# A minibinder against a Bacteroidales deaminase-reductase domain

The surface covered by the binder was a mostly helical patch with a hydrophobic middle and charged edges. It belongs to a Bacteroidales protein annotated as containing a bacterial bifunctional deaminase-reductase C-terminal domain, and the sequence used may be just one domain of it.

Target: MKIQVIAILSADGYLLPADTLQGRRLSPHKYSPDAFRERTDLPLYRDSPLISLLAERRDSSDTTYTVDASSETSDFIRGLLLYDLVDEWVVYELKEEQKSGIAFSGLFCPDGWDIHGEHLLSPDTVCRIYRRKGL

Starting minibinder, 77 residues: GRKLLAEVEDLLRRLPELKRETNDKRLQELIDIVEAKKKAQDWDDVDENDPDFKIFRSTYEELAALVAEAKAAEAAQ

This is the structural model for those sequences.
Amino acid sequence: MKIQVIAILSADGYLLPADTLQGRRLSPHKYSPDAFRERTDLPLYRDSPLISLLAERRDSSDTTYTVDASSETSDFIRGLLLYDLVDEWVVYELKEEQKSGIAFSGLFCPDGWDIHGEHLLSPDTVCRIYRRKGL
Amino acid sequence: GRKLLAEVEDLLRRLPELKRETNDKRLQELIDIVEAKKKAQDWDDVDENDPDFKIFRSTYEELAALVAEAKAAEAAQ
């Protein structure tokens, strides 16, 4: 079992809507949000049963889940983090500032994660891929 | 503050009680994992809107529902 969190950030580190990059020309496309969602077996939402995911973690499941970071999913993602259920972060940073909203630093602490990829997708969009430190 | 800490302590007391209500080994293991995580957390300065407290209450409710299903299945045999 693998759980990925997808986050789209303003330049000043606030969460943007999950559809912010829809319709934008991103290259290479394989690192776009849509490409990650297409490779996922199932989406997760704020009401997804956390204990069932914890039970599946103990099994040898091959399922890949994706959850979009937003105001609606932030508490659920904190639950995933509490039980060490997040395997990968896919983080998109844009050049535009938002100046308010939900700060990504409240969900993601870089001390626990290693960068595994950094991809310039357009002049104003960078994708960074993070995985948990160590084994 | 003090009211929330009492609710946390109540939930922590209820987990081993819930574990004893089922013979389902997988449910017992899930209850043990939740108990271990919640005992290890620092609950000082937590208010009623704290996400960790909300998560604890919701995960307890999920476990309680699963135990109730297991008990109903046993009674139906």

The binder used its second and third helices. From helix 2, Leu30, Ile33 and Val34 lay across the target's Leu54, Ala55 and Tyr83, flanked by salt bridges from binder Glu29 to target Arg58 and from binder Lys37 to target Asp84. Helix 3 ran past the target's Arg78 and Gly79 and on to its Pro49, Leu50 and Ile51.

All structures and outcomes here came from computation, and none from experiment. A script chose the mutations, and each variant was built on and compared with the best design so far, the incumbent.

## 1. p.Ile33Gly and p.Pro51Ser

The p.Ile33Gly, p.Pro51Ser variant was predicted to bind the target far worse than the starting design. Binder Ile33 had rested against the target's Leu54 and Arg58, and glycine kept no lasting contact. Binder Pro51 had leaned on target Arg78, whereas serine only grazed that residue and Asp75. Glycine both removes hydrophobic surface and tends to loosen a helix, making it a likely culprit, though the mutations were not separated. Neither was kept.

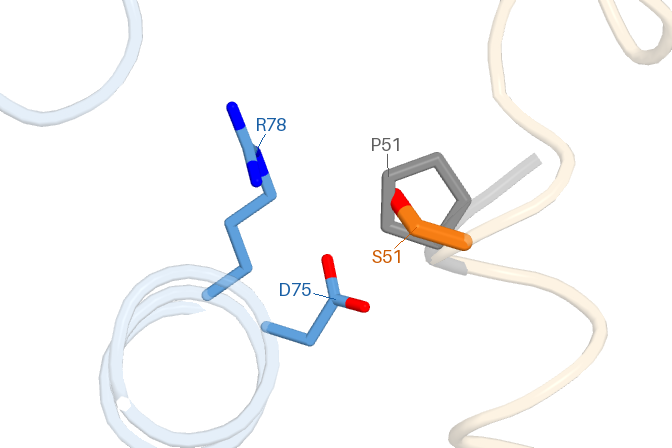
Binder p.Pro51Ser beside target Asp75 and Arg78, with the old side chain gray, the new one orange and target residues blue. Each close-up shows one of several predicted models, with close polar atoms joined by dashes; the description keeps to bonds found in a majority of the models.

## 2. p.Leu30Phe, p.Lys37Tyr, p.Asp52Tyr and p.Glu62Met

These four mutations gave much weaker computed binding, and the variant could not be placed reliably on the target. Binder Glu62 had hydrogen-bonded to the backbone of target Leu50 and Ile51, which methionine cannot do in the same way. Tyrosine at binder position 37 removed the charge paired with target Asp84, and phenylalanine at 30 added bulk over target Leu54 and Ala55. Binder Asp52 had only brushed target Arg78, so it had the least to lose. The starting design stayed.

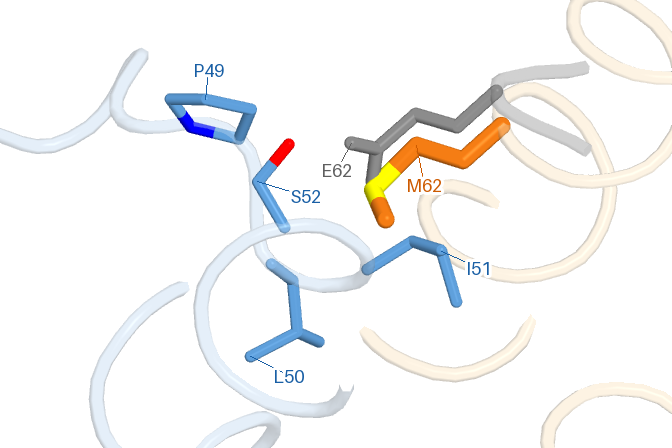
Binder p.Glu62Met, overlaid on the earlier design's pose, with target Pro49, Leu50, Ile51 and Ser52.

## 3. p.Asp52Tyr and p.Glu61Asp

The predicted affinity of the p.Asp52Tyr, p.Glu61Asp variant rose above the incumbent's. Where binder Asp52 had skimmed target Arg78, the tyrosine settled against target Leu82, a suitable partner for an aromatic ring. Binder position 61 made no persistent contact as either acid.

Elsewhere, binder Arg26 gained a hydrogen bond to the backbone of target Ala55. Binder Lys37 now lay against target Leu82 and bonded to its backbone, while binder Gln41 drew away from that leucine. Better coverage of Leu82 may explain the gain, although neither mutation was tested alone. Both were carried forward.

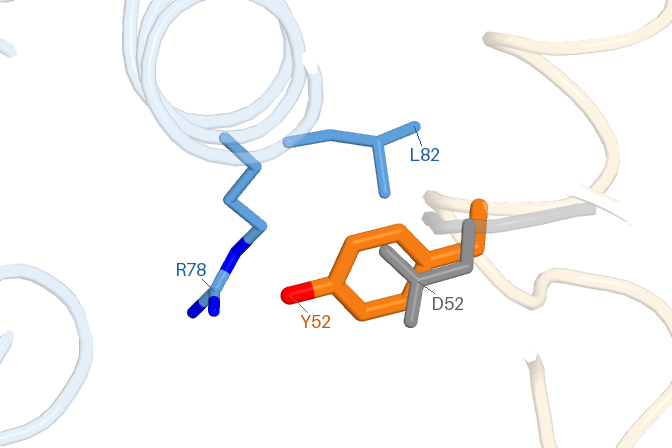
Binder p.Asp52Tyr with target Arg78 and Leu82.

## 4. p.Lys54Asn and p.Ile55Trp

For the p.Lys54Asn, p.Ile55Trp variant, binding was expected to be much weaker than the incumbent's. Binder Ile55 had sat over the target's Arg78 and Gly79, and tryptophan spread across its Leu50, Asp75, Gly79 and Leu82. Both new residues also made backbone hydrogen bonds to target Asp75, where Lys54 had held no stable contact.

However, helix 2 lost the backbone bonds just gained by Arg26 and Lys37, along with the latter's packing against target Leu82. The large indole may have wedged the binder out of position, so that local gains were paid for elsewhere. The pair was dropped.

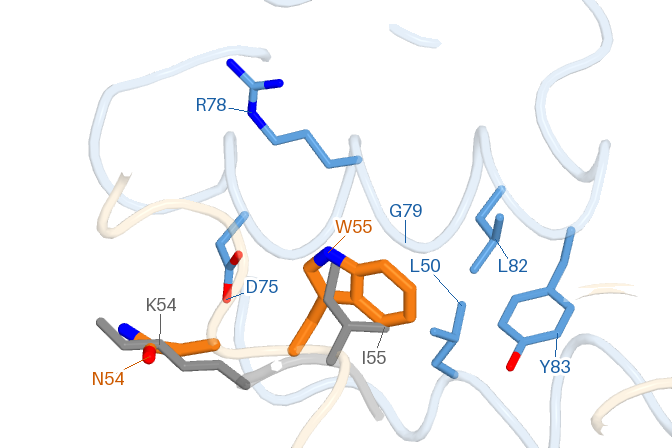
Binder p.Ile55Trp and p.Lys54Asn among target Leu50, Asp75, Arg78, Gly79, Leu82 and Tyr83.

## 5. p.Arg26Ile, p.Glu29Gln, p.Pro51Lys and p.Tyr52Leu

This variant was predicted to bind far worse, with no dependable docking. Binder Arg26 and Glu29 had formed complementary salt bridges with target Asp59 and Arg58, and both binder charges were now gone. Lysine at binder position 51 put a positive charge where proline had met target Arg78, while leucine at 52 replaced the ring against target Leu82. Poorer charge matching was a plausible cause, and the incumbent stood.

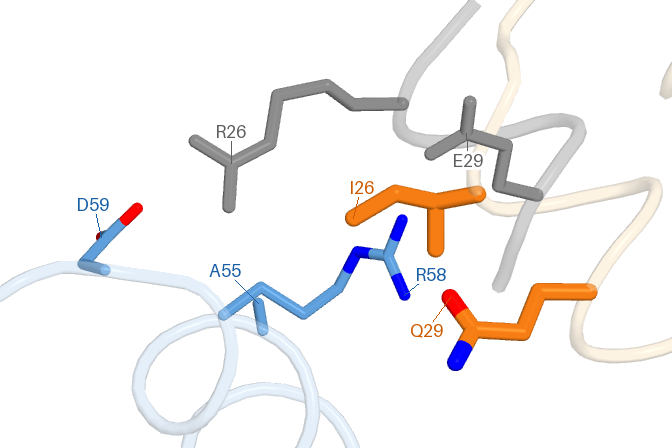
Binder p.Arg26Ile and p.Glu29Gln, superposed on the earlier design's pose, near target Ala55, Arg58 and Asp59.

## 6. p.Arg26His, p.Glu29His, p.Gln41Tyr and p.Lys54Gly

Computed binding was much weaker for this set, and its position on the target was uncertain. Histidine is mostly neutral and would be a poor substitute in either the binder's Arg26 bridge to target Asp59 or its Glu29 bridge to target Arg58. The binder's loop residue Gln41 had hardly reached target Leu82 and its Lys54 had no steady partner, though glycine there could have destabilized helix 3. None was retained.

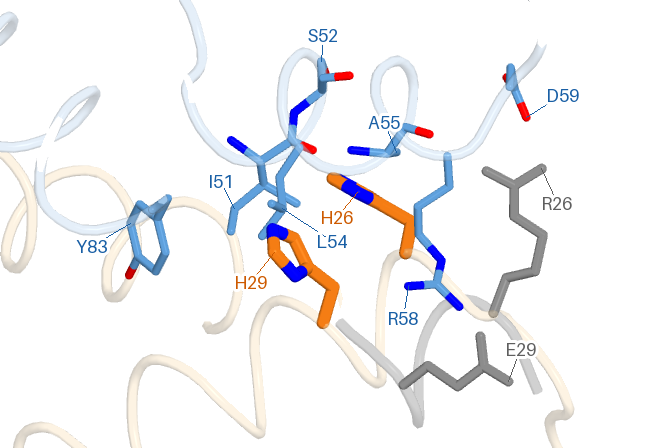
Binder p.Glu29His and p.Arg26His, laid onto the earlier design's pose, facing target Leu54, Ala55, Arg58 and Asp59.

## 7. p.Pro51Tyr and p.Ile55Ser

The modelled affinity of the p.Pro51Tyr, p.Ile55Ser variant sank far below the incumbent's, and no convincing complex emerged. Both original binder residues had contacted target Arg78, with Ile55 also covering Gly79. A glycine in a helix leaves a shallow hollow that an opposing hydrophobic side chain can fill. Serine was perhaps too small and polar for it, just as tryptophan may have been too large, but the bulky tyrosine at 51 could share the blame. The incumbent was unchanged.

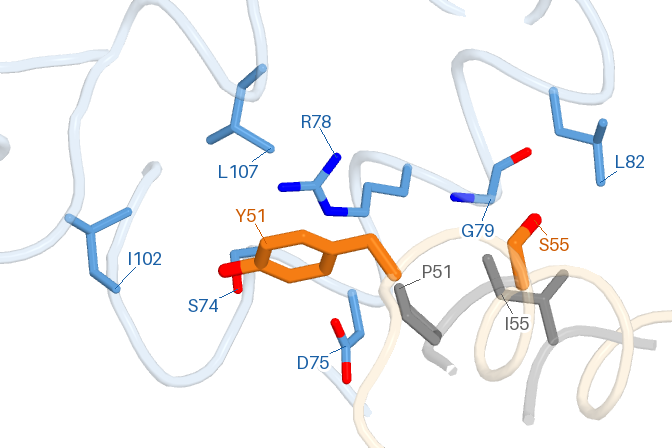
Binder p.Ile55Ser and p.Pro51Tyr, overlaid on the earlier design's pose, around target Asp75, Arg78, Gly79 and Leu82.

## 8. p.Arg26Ser and p.Glu29Arg

With p.Arg26Ser and p.Glu29Arg, binding was expected to be weaker than the incumbent's. Binder Ser26 had no lasting contact, giving up arginine's bonds to target Asp59 and the Ala55 backbone. Binder Arg29 still lay against target Arg58, but like charges now stood where a salt bridge had been. The penalty was milder than in the other variants altering both positions, which suggests that this charged edge helped without being essential for docking. The mutations were set aside.

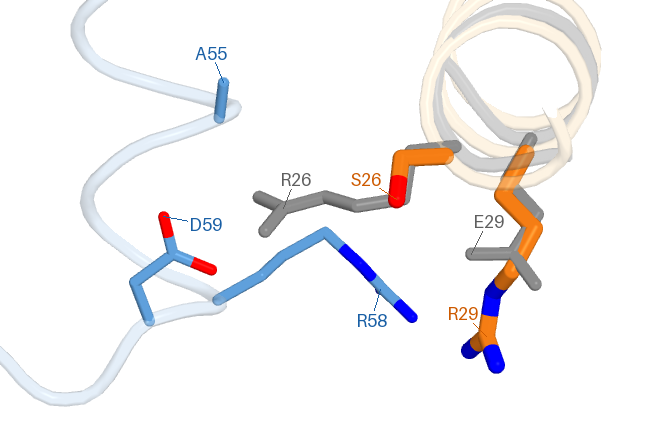
Binder p.Arg26Ser and p.Glu29Arg opposite target Ala55, Arg58 and Asp59.

## 9. p.Glu29Ala, p.Val34Ala, p.Ile55Glu and p.Glu62Tyr

The variant carrying these four was predicted to bind far worse and found no well-defined position. The alanines removed the binder's acid facing target Arg58 and trimmed its contact surface for target Tyr83. Glutamate at binder position 55 brought a charge to the largely nonpolar area around target Gly79, while tyrosine at 62 removed the carboxylate that had bonded to the target backbone. Any of these could have mattered, and all were discarded.

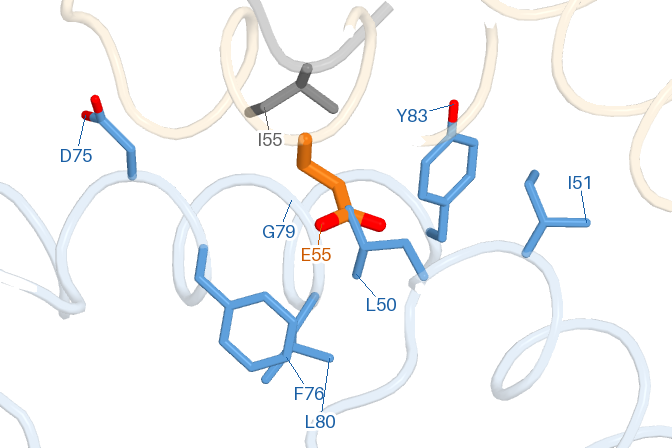
Binder p.Ile55Glu, superposed on the earlier design's pose, among target Leu50, Ile51, Asp75, Gly79 and Tyr83.

## 10. p.Glu29Asp, p.Leu30Met, p.Val34Met and p.Phe56Leu

The calculation gave this variant much weaker binding and no trustworthy placement. Each mutation kept the charge or hydrophobicity of the binder residue but altered its shape. Aspartate had less reach toward target Arg58, flexible methionines replaced branched side chains against target Leu54, Ala55 and Tyr83, and leucine offered target Leu82 less surface than Phe56 had. The fit seemed to depend on shape as well as chemical class. The incumbent remained.

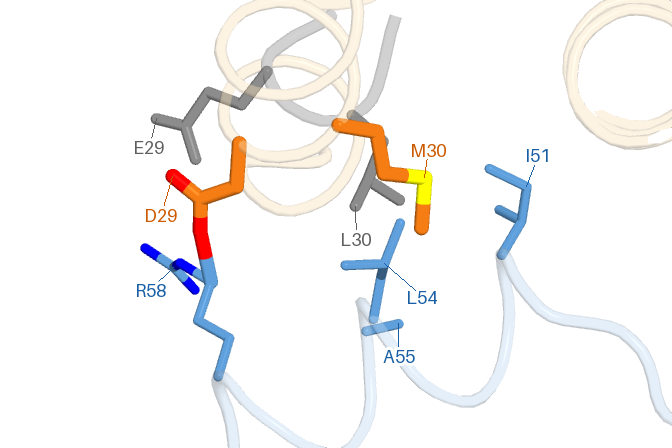
Binder p.Leu30Met and p.Glu29Asp with target Ile51, Leu54, Ala55 and Arg58.

## 11. p.Arg26Asp, p.Leu30Lys, p.Ile33Val and p.Glu62Leu

Predicted affinity fell far below the incumbent's, leaving the binding mode unresolved. In the incumbent's arrangement, binder Asp26 would face the like-charged target Asp59, and binder Lys30 would bring a charge onto target Leu54 and Ala55. Valine shortened binder Ile33, another partner of Leu54, and the leucine side chain at 62 could not accept Glu62's hydrogen bonds. With so many liabilities, none could be singled out, and the variant was dropped.

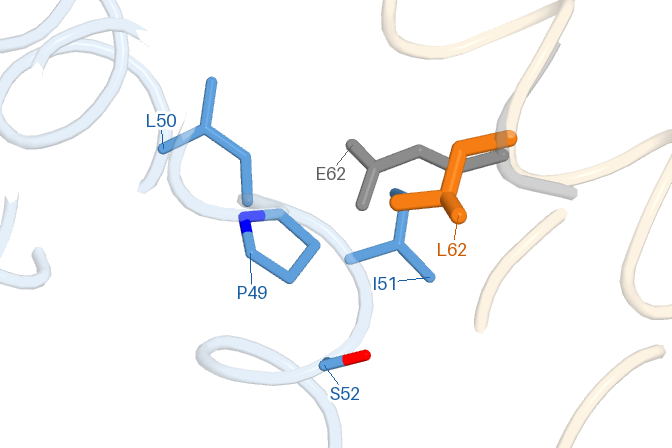
Binder p.Glu62Leu, laid onto the earlier design's pose, beside target Pro49, Leu50, Ile51 and Ser52.

## 12. p.Leu30Asn and p.Lys37Arg

For the p.Leu30Asn, p.Lys37Arg variant, the expectation was much weaker binding, with no credible docked structure. Asparagine put a polar amide where binder Leu30 had covered target Leu54 and Ala55. Binder Lys37 had lain along target Leu82 and Tyr83 while bonding to the Leu82 backbone and Asp84. Arginine preserved the charge, but its broad, flat tip might not suit that geometry. Losing the leucine seemed the likelier cause, though this was not isolated. Neither was adopted.

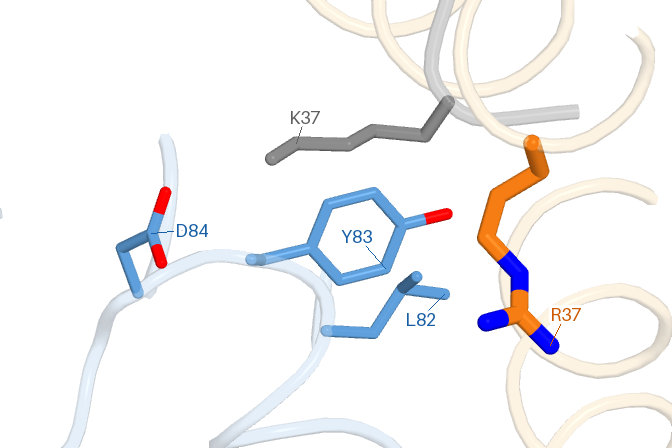
Binder p.Lys37Arg, overlaid on the earlier design's pose, with target Leu82, Tyr83 and Asp84.

## 13. p.Val46Ser, p.Asn49Asp, p.Pro51Val and p.Thr59Ser

This variant was predicted to bind the target better than the incumbent. Binder Val51 rested against target Asp75, whereas proline had met Arg78, and binder Glu48 gained a salt bridge to that arginine. Binder Ser59 kept threonine's hydrogen bond to target Tyr83 and its contact with Ile51, but no longer packed against Leu50 or Tyr83. Binder positions 46 and 49 had no steady contacts before or after.

Binder Arg26 lost its bond to the target Ala55 backbone, and binder Tyr52 left target Leu82, so neither contact was indispensable. Replacing proline may have let the start of helix 3 resettle and form the new bridge, but no single mutation could be credited. All four were carried forward.

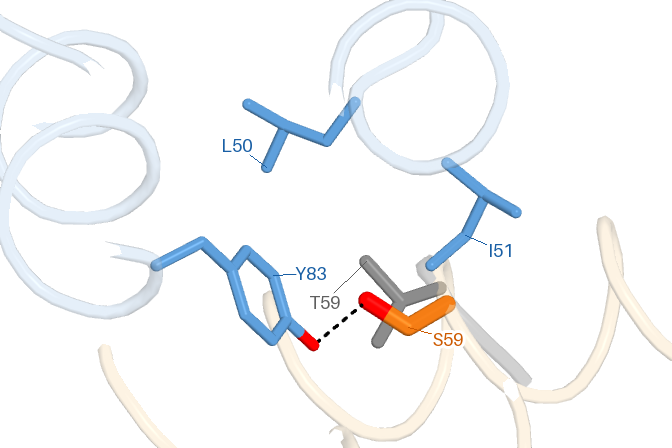
Binder p.Thr59Ser with target Leu50, Ile51 and Tyr83.

## 14. p.Glu48Met, p.Phe56Leu, p.Glu62Arg and p.Leu66Arg

Much weaker binding was computed for this combination, which did not dock reliably. Methionine removed the binder's new bridge to target Arg78, and leucine again replaced the ring against target Leu82. Binder Arg62 offered hydrogen-bond donors where the backbone of target Leu50 and Ile51 probably needed an acceptor. Binder Arg66 added another charge nearby, where leucine had only skimmed target Ile51. The incumbent held.

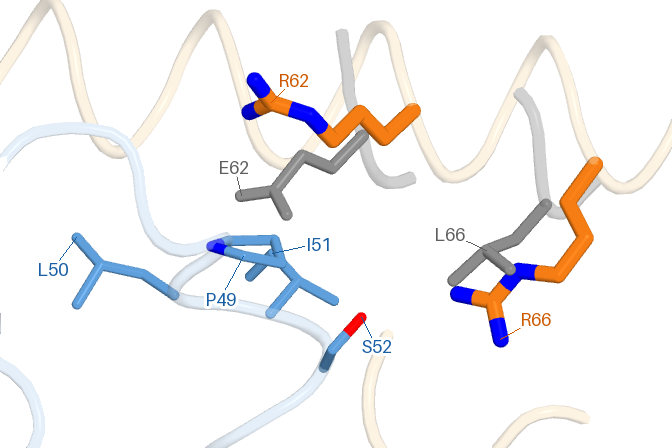
Binder p.Glu62Arg and p.Leu66Arg, superposed on the earlier design's pose, near target Pro49, Leu50, Ile51 and Ser52.

## 15. p.Glu48Arg and p.Leu63Tyr

The p.Glu48Arg, p.Leu63Tyr variant's predicted affinity dropped far below the incumbent's, and its placement was doubtful. Reversing the charge at binder position 48 would turn attraction to target Arg78 into repulsion. Tyrosine was also larger and more polar than binder Leu63, which had fitted against target Ile51. Either could account for the loss, and neither was kept.

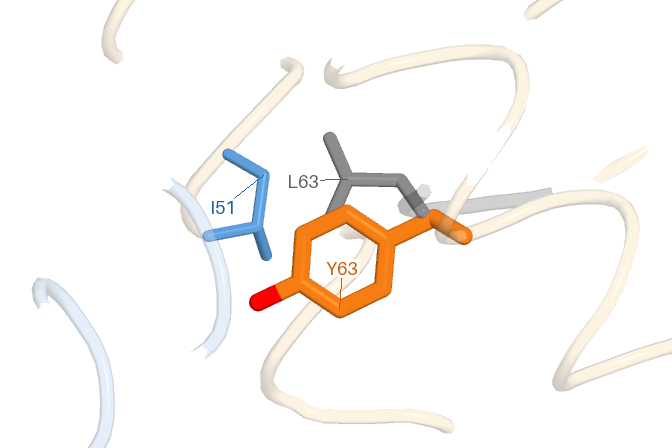
Binder p.Leu63Tyr next to target Ile51.

## 16. p.Val51Ile, p.Arg57Lys, p.Ser58Asp and p.Glu69Lys

Binding of this variant was expected to be much weaker than the incumbent's, and no reliable complex was obtained. Of the binder residues changed, only Val51 had a steady contact, with target Asp75, and isoleucine added just one carbon. Crowding there, or aspartate's poor fit within a helix at 58, might have contributed, but the contacts did not explain a loss this large. The mutations were not retained.

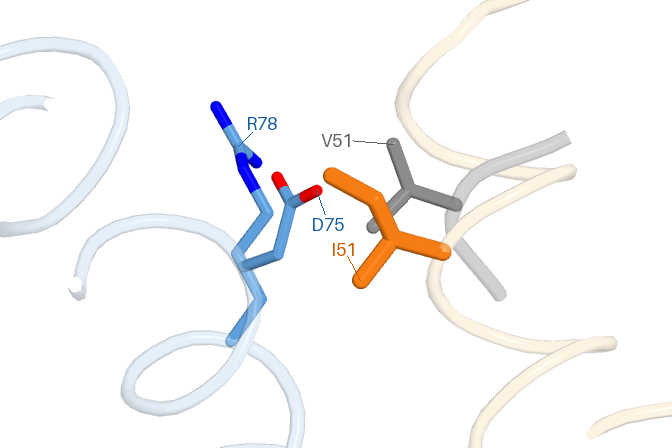
Binder p.Val51Ile, laid onto the earlier design's pose, with target Asp75 and Arg78.

## The resulting design and the target's preferences

The best design overall was variant 13, which combined p.Asp52Tyr and p.Glu61Asp with p.Val46Ser, p.Asn49Asp, p.Pro51Val and p.Thr59Ser. It was predicted to bind far better than the starting design, through a confidently modelled interface.

Final sequence: GRKLLAEVEDLLRRLPELKRETNDKRLQELIDIVEAKKKAQDWDDSDEDDVYFKIFRSSYDELAALVAEAKAAEAAQ

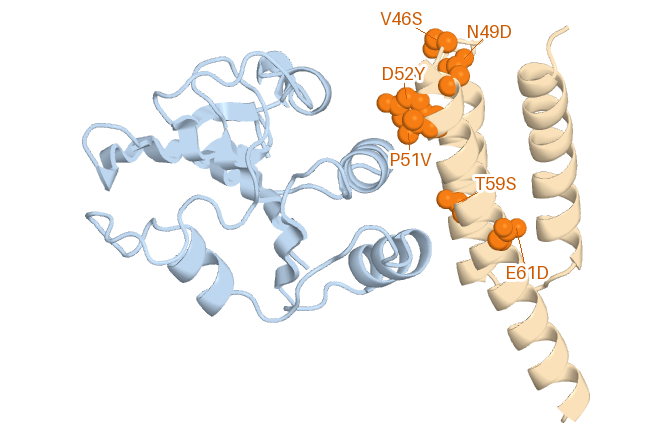
The whole final complex, with the target pale blue, the binder pale orange and side chains that differ from the start as orange spheres.

The predictions favored a closely fitted hydrophobic center. The binder's Leu30 and Ile33 covered target Leu54, its Val34 met Tyr83, its Ile55 lay over Gly79, its Phe56 met Leu82 and its Leu63 met Ile51. A compact valine served at binder position 51, against target Asp75.

Around that center they favored matched charges, with binder Arg26, Glu29, Lys37 and Glu48 opposite target Asp59, Arg58, Asp84 and Arg78, respectively. They also favored a small hydroxyl side chain at binder position 59 for target Tyr83, and glutamate at 62 for the backbone of target Leu50 and Ile51.

The changes to avoid, by these predictions, were reversed or neutralized edge charges, loss of Glu62, and polar, undersized or oversized residues in the center. Because mutations always came in groups, these preferences are inferences about the interface as a whole and are less certain at any single position.